User: The target is a DUF1292 domain-containing protein: MKKYWETGEKNDFGKECYKLHFSQFYEEDDENVVAGFVQDETDENIFIYVSKELNVEYDTLFADSIEDAKHQIEDMLIDHWNDEIDYLENRIKSFQDEE

The starting minibinder is: SLEARMEASIRKKAADLSPEVREEIIARALRRYRAVREAVERVNEELAELGPLSARHLARQRGKKILRSANVRIAREVLEEVREEERRR

In silico complex, binder last:
């Protein structure tokens, strides 16, 4: 399965940790985690997330539910990859131009 | 939108407060959030004129990160500020 969410063990505050796996081009399983999050211990609408792919060591977001948090993180990754595509396209155009 | 999510969170967390106080919290939070957005936009505009492609790309990504986290931070700060003001009445 190329993309799936793993529900991990509960942390010290009884909140389940969630990890997003994406393995299209990776050789090793542990390196396929592109993001992870956990619901805040006291505020059900705050989620703490990390992602090496997004260059985020620690950050927060508002979400209505665990499923909403998953969708937002997936959207962040897609938006990030679109930004990378745009950058590379502009780099190609710059390489091709005489200016 | 991030503004809409911030507003919805404030309405839920301030449901015990009067409508007038709740709208004051929302107005302050939106004003601060928009100030952050304007600062991010100013940096991006300056780099669009003179910055190299890699600097523009990095600034755009960093700006998105800043705005994504600012709504939670600002909502918490303003809620605390206004609740403190209400306790002093």
């Amino acid at each position: 399965m190329k993309k799936y969410w793993e529900t991990g063990e509960k942390n010290d505050f009884g909140k389940e940790c969630y990890k997003l796996h994406f393995s299209q081009f990776y050789e090793e399983d542990d390196e396929n985690v592109v993001a992870g999050f956990v619901q805040d211990e006291t505020d059900e609408n705050i989620f703490i997330y990390v992602s090496k792919e997004l260059n985020v060591e620690y950050d927060t977001l508002f979400a209505d539910s665990i499923e909403d948090a998953k969708h937002q993180i997936e959207d962040m990754l897609i938006d990030h990859w679109n930004d990378e595509i745009d950058y590379l396209e502009n780099r190609i155009k710059s390489f091709q131009d005489e200016e | 939108s991030l503004e809409a999510r911030m507003e919805a969170s404030i309405r839920k967390k301030a449901a015990d407060l009067s409508p007038e106080v709740r709208e004051e919290i929302i107005a302050r939070a939106l004003r601060r959030y928009r100030a952050v957005r304007e600062a991010v936009e100013r940096v991006n505009e300056e780099l669009a004129e003179l910055g190299p492609l890699s600097a523009r790309h990095l600034a755009r990504q960093r700006g998105k990160k800043i705005l994504r986290s600012a709504n939670v931070r600002i909502a918490r700060e303003v809620l605390e500020e206004v609740r403190e003001e209400e306790r002093r009445r």

Where do they meet?

Model: Binder helices 1 and 3 converge on the target's strand residue Phe62. Helix 1 also reaches an acidic loop, while helix 3 follows a target helix from Met76 to Asn90. All structures and binding effects here are computed, and none has been checked by experiment.

User: What does Ala75Ile do in the first round?

Model: Ala75, in helix 3, rests against the target's Phe62. The mutation is expected to reduce affinity sharply. No reliable bound arrangement emerges, perhaps because a branched side chain cannot fit there. The start remains the baseline.

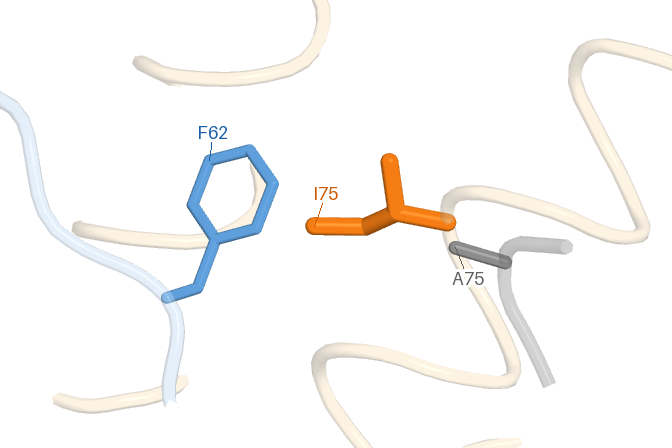
Ala75Ile beside target Phe62, with the old side chain gray, the new one orange and target residues blue. Each close-up shows one of several predicted models, with close polar atoms joined by dashes; the text follows the consensus of the predictions, so the two can differ.

User: And Arg62Glu?

Model: The binder's Arg62, in helix 3, has no lasting target contact. Glutamate is expected to enhance affinity and joins the baseline. It has no steady partner either, so contacts do not explain the gain.

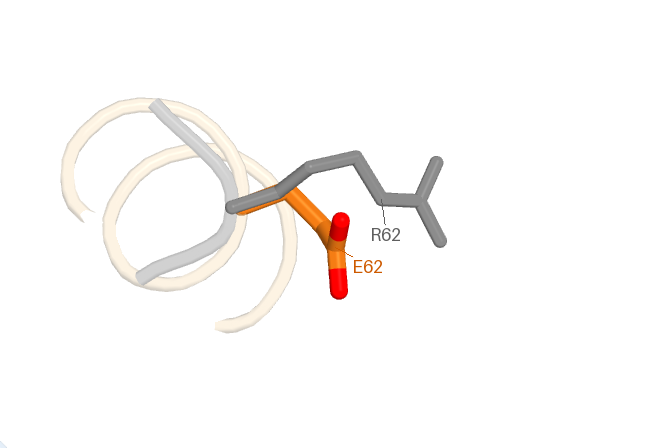
Arg62Glu, with no target residue near enough to draw.

User: What about Leu53Phe?

Model: In this baseline, Leu53 of helix 3 lies against the target's Asn90 and Arg91. The variant is expected to be a weaker binder. The ring meets target Tyr87 and Ser94 instead, suggesting that leucine fits better. Elsewhere, binder Ser69 gains a hydrogen bond to target Asp59.

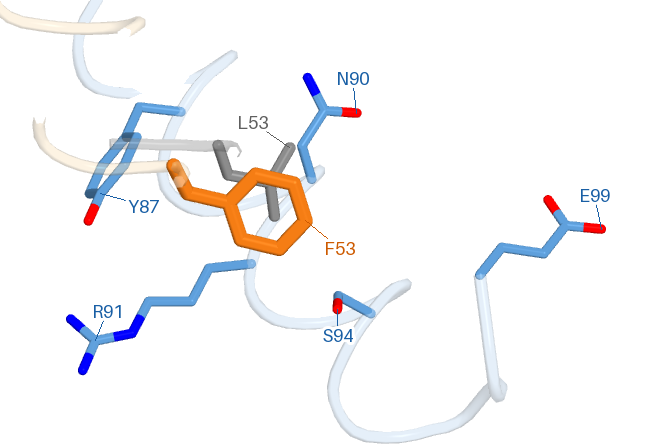
Leu53Phe with target Tyr87, Asn90, Arg91 and Ser94.

User: How does Lys65Phe fare?

Model: Lys65, in helix 3, hydrogen-bonds to the backbone of target Asn55. A much weaker binder is expected. Phenylalanine contacts target Val56 and Asp59, and the Ser69 bond appears again. Trading a hydrogen-bond donor for a nonpolar ring beside an acid is probably costly.

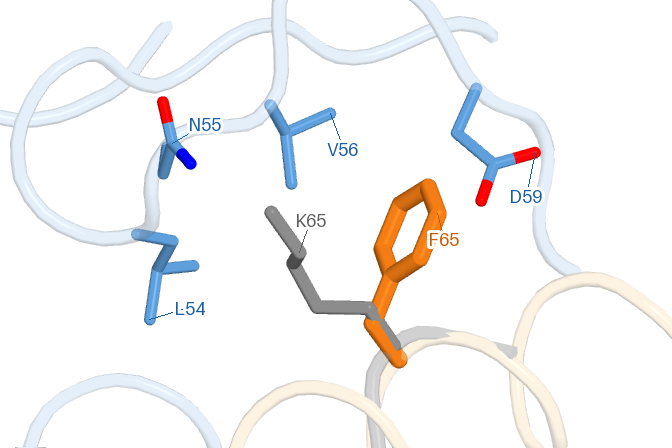
Lys65Phe with target Leu54, Asn55, Val56 and Asp59.

User: And Leu53Glu?

Model: Replacing the leucine next to target Asn90 and Arg91 with an acid is expected to reduce affinity. Glutamate leans on target Tyr87 instead. The Ser69 bond forms here too, but apparently cannot offset the lost packing.

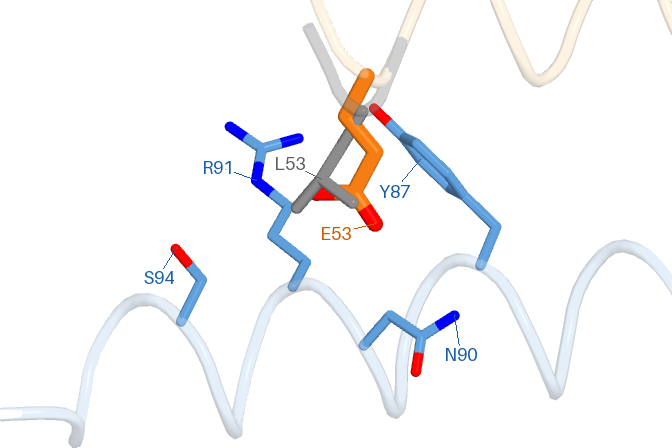
Leu53Glu with target Tyr87, Asn90, Arg91 and Ser94.

User: What happens with Ser9Tyr?

Model: Ser9, in helix 1, touches target Phe62. Tyrosine is expected to make a stronger binder and is carried forward with Glu62. It keeps that contact, reaches the target's Asp43, Asn45 and Ile46, and hydrogen-bonds to Asp43. The ring probably fills spare room while its hydroxyl suits the polar loop.

Binder Arg68 and Ser69 also gain hydrogen bonds to target Tyr49 and Asp59, respectively. Binder Val72 loses contact with target Ile46, and binder Arg76 loses a salt bridge to target Asp40.

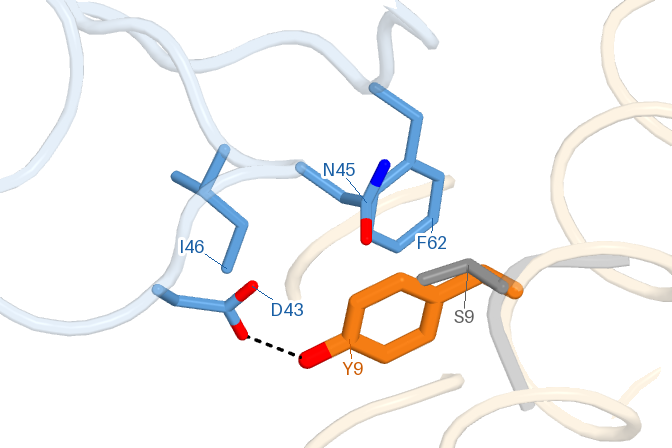
Ser9Tyr with target Asp43, Asn45, Ile46 and Phe62.

User: What does His57Trp do?

Model: His57, in helix 3, sits against the target's Asp83, Glu84 and Tyr87. Tryptophan is expected to reduce affinity. Yet it keeps those partners, adds target His80 and hydrogen-bonds to the Asp83 backbone. The contacts leave this loss unexplained.

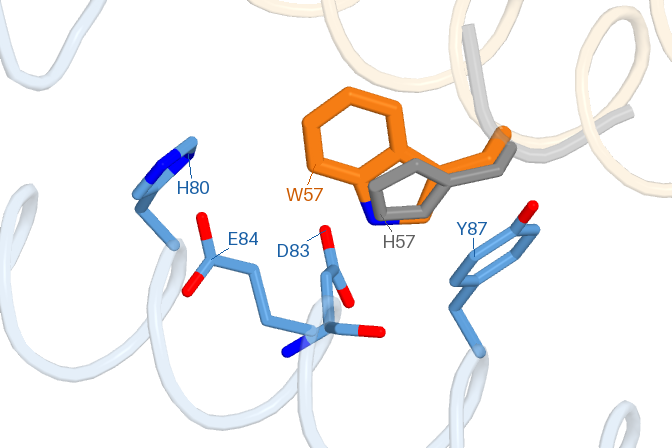
His57Trp with target His80, Asp83, Glu84 and Tyr87.

User: And Lys64Glu?

Model: Lys64, in helix 3, forms salt bridges with target Asp79 and Asp83. Reversing its charge is expected to give a weaker binder. The bridges vanish and glutamate sits near Asp83, where like charges likely repel. Binder Arg68 also loses its bond to target Tyr49.

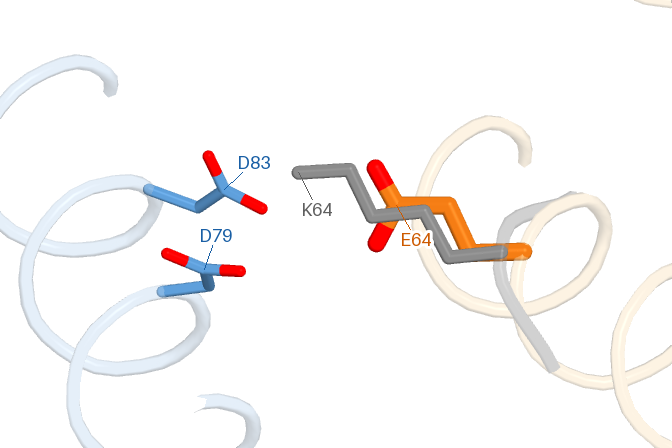
Lys64Glu with target Asp79 and Asp83.

User: How about Arg5Trp?

Model: Arg5, in helix 1, makes a salt bridge with target Asp68 and touches target Gln72. The mutation is expected to reduce affinity. Tryptophan retains Gln72 and reaches target Phe62, but that packing seems a poor substitute for the charge pair.

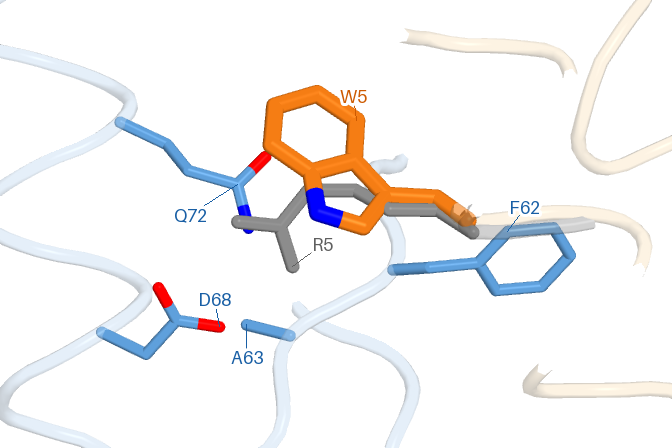
Arg5Trp with target Phe62, Ala63, Asp68 and Gln72.

User: What does the round with Leu53Lys show?

Model: Leu53 still rests on target Asn90 and Arg91, and the lysine variant is expected to bind more weakly. It only grazes the target's Tyr87, Asn90 and Ser94. A flexible, charged chain may settle poorly on this patch.

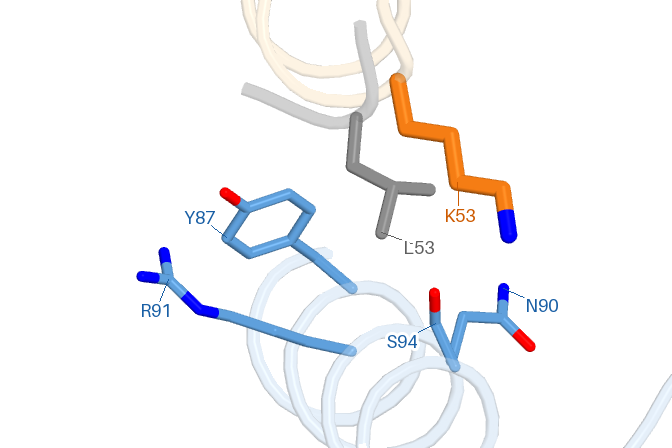
Leu53Lys with target Tyr87, Asn90, Arg91 and Ser94.

User: And Lys64Tyr?

Model: This replaces the lysine bridging target Asp79 and Asp83, and is expected to reduce affinity. Tyrosine merely brushes Asp83. Since both a neutral ring and an acid fall short, the positive charge is probably what matters.

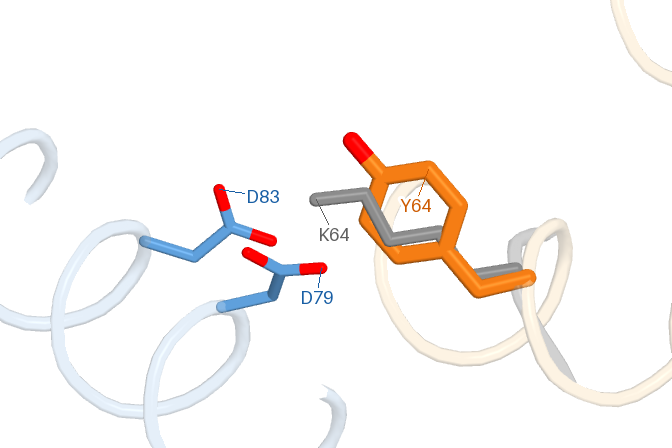
Lys64Tyr with target Asp79 and Asp83.

User: What about Arg68Phe?

Model: The binder's Arg68, in helix 3, lies along target Met76 and hydrogen-bonds to target Tyr49. A weaker binder is expected. Phenylalanine preserves the Met76 contact but cannot make the bond, suggesting that arginine's polar tip contributes.

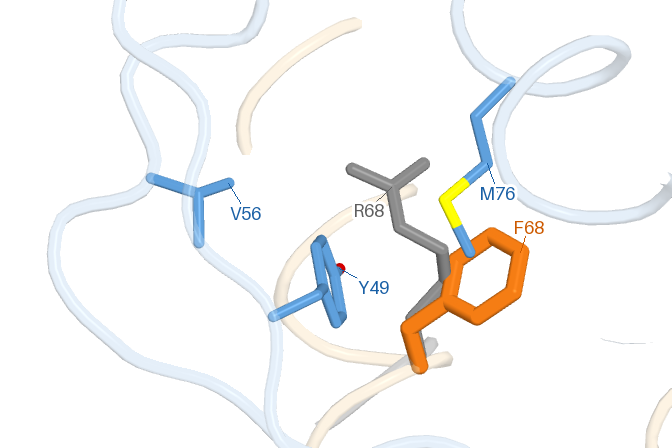
Arg68Phe with target Tyr49, Val56 and Met76.

User: How does Val72His compare?

Model: The binder's Val72, in helix 3, nestles against the target strand at Thr60, Leu61 and Phe62. Histidine is expected to reduce affinity. It gains target Ile46 and a hydrogen bond to Thr60 but loses Leu61, while binder Arg68 loses its bond to target Tyr49. The larger side chain may disturb how the helix sits.

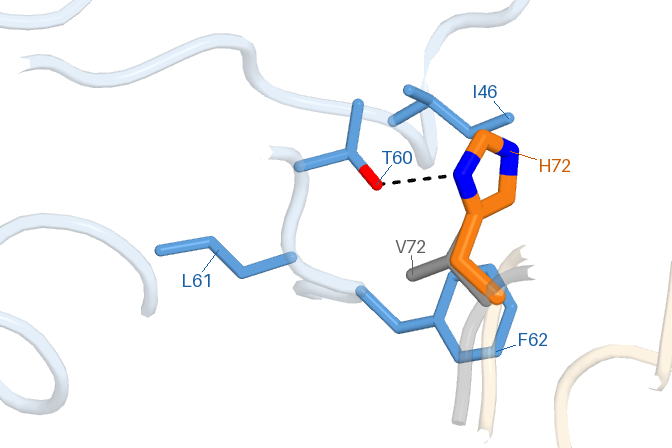
Val72His with target Ile46, Thr60, Leu61 and Phe62.

User: And Arg5Gly?

Model: Removing the side chain that meets target Asp68 and Gln72 is expected to weaken binding. Glycine scarcely reaches target Phe62, although binder Lys13 gains contact with target Asn45. As with tryptophan, the missing salt bridge is a likely cause, and glycine may also loosen the helix.

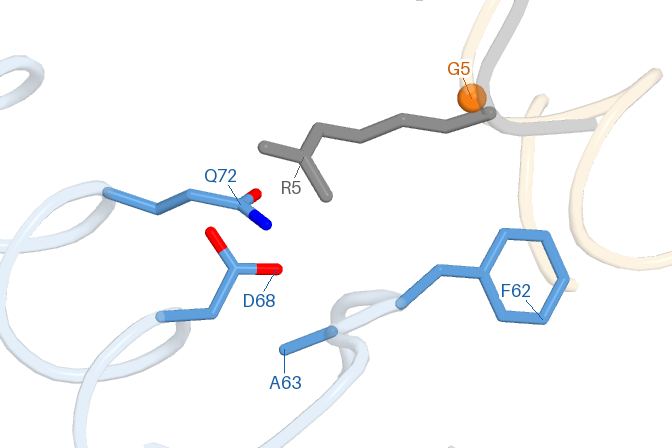
Arg5Gly with target Phe62, Ala63, Asp68 and Gln72.

User: What happens with Leu53His?

Model: Exchanging the leucine on target Asn90 and Arg91 for histidine is expected to reduce affinity. Histidine finds no stable partner, and binder Tyr9, Lys65 and Ser69 lose contacts too. Every replacement so far gives up the Arg91 contact, so leucine's shape and nonpolar surface appear to suit this spot.

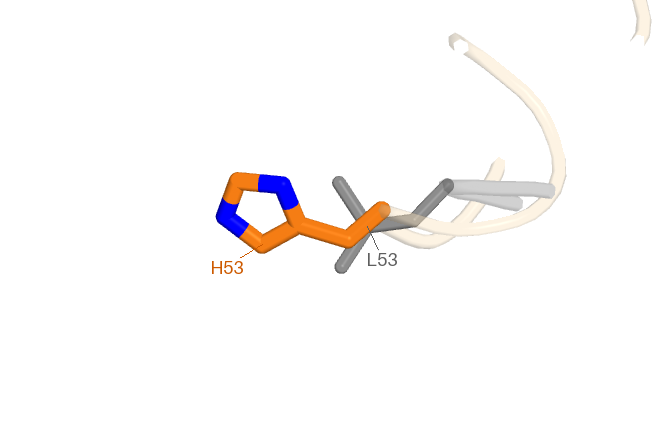
Leu53His, with the old binder overlaid on the new pose and no target residue near enough to draw.

User: How about Val72Met?

Model: Valine contacts target Thr60, Leu61 and Phe62. Methionine is expected to make a weaker binder. Like histidine, it trades Leu61 for target Ile46, and binder Arg68 loses its hydrogen bond. Being hydrophobic is apparently not enough here.

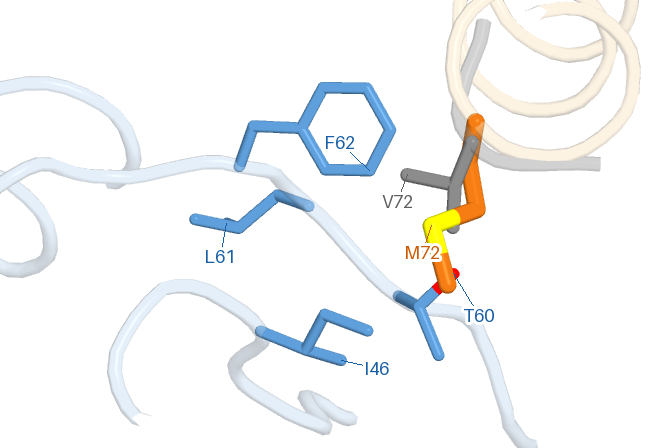
Val72Met with target Ile46, Thr60, Leu61 and Phe62.

User: And Lys12Thr?

Model: Lys12, in helix 1, forms a salt bridge with target Glu44 and hydrogen-bonds to target Asn45. Affinity is expected to stay about the same, and the baseline keeps lysine. Threonine only skims Asn45, but a new salt bridge between binder Arg60 and target Asp86 may compensate.

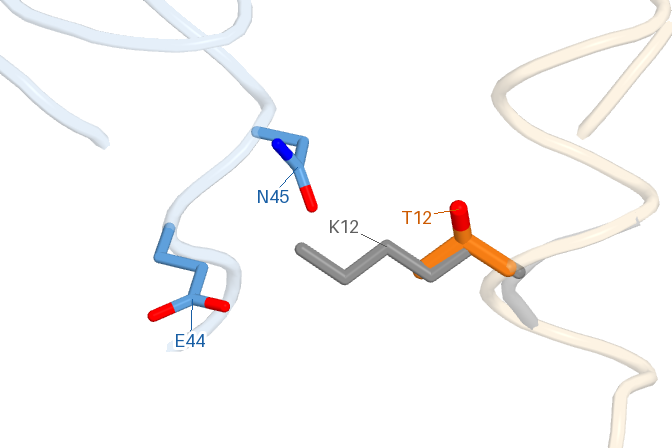
Lys12Thr with target Glu44 and Asn45.

User: What does Val72Tyr do?

Model: It puts a large ring where valine meets target Thr60, Leu61 and Phe62, and is expected to reduce affinity. Tyrosine also reaches target Ile46 at the expense of Leu61. That shared pattern suggests a space best fitted by a compact side chain.

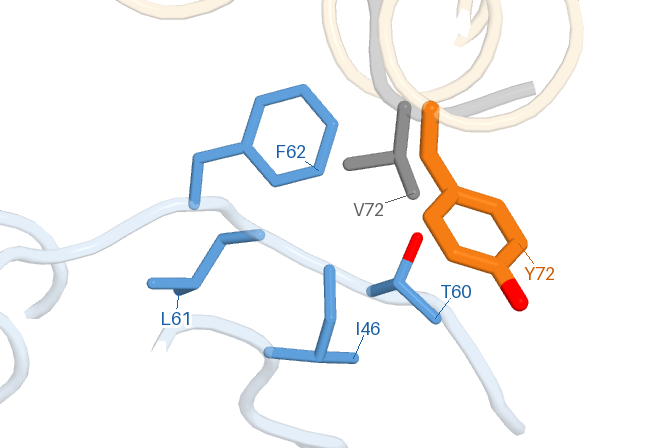
Val72Tyr with target Ile46, Thr60, Leu61 and Phe62.

User: Which design comes out best overall?

Model: Arg62Glu/Ser9Tyr, which is expected to be a much stronger binder than the start and has a confidently modeled interface. Its sequence is: SLEARMEAYIRKKAADLSPEVREEIIARALRRYRAVREAVERVNEELAELGPLSARHLARQEGKKILRSANVRIAREVLEEVREEERRR

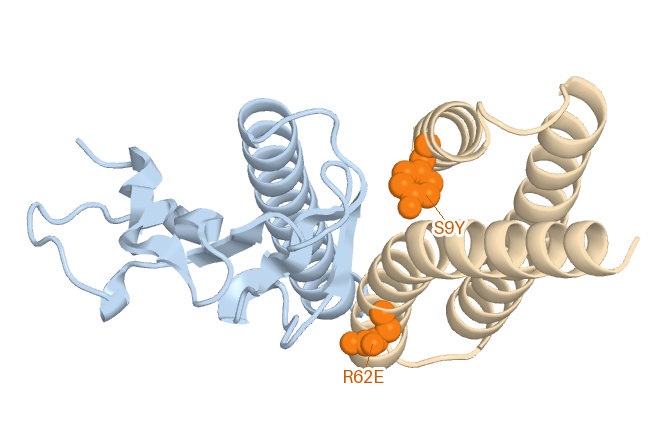
The final complex, with the target pale blue, the binder pale orange, and binder Tyr9 and Glu62 as orange spheres.

User: What does this target want from a binder?

Model: Around the target's Phe62, the predictions favor side chains matched to the available room: tyrosine at binder position 9, compact valine at 72 and small alanine at 75. Along the target helix, they favor leucine at binder position 53 and histidine over tryptophan at 57.

They also favor positive charges facing the target's acids, with binder Arg5 at target Asp68 and binder Lys64 at target Asp79 and Asp83. Binder Lys65 and Arg68 supply hydrogen bonds to the target's Asn55 backbone and Tyr49. Binder position 12 tolerates threonine, and 62 prefers glutamate to arginine without any steady contact.

The models argue against adding bulk at 72 or 75, reversing the charge at 64, removing the side chain at 5, or putting aromatic rings in place of the basic residues at 5, 64, 65 and 68.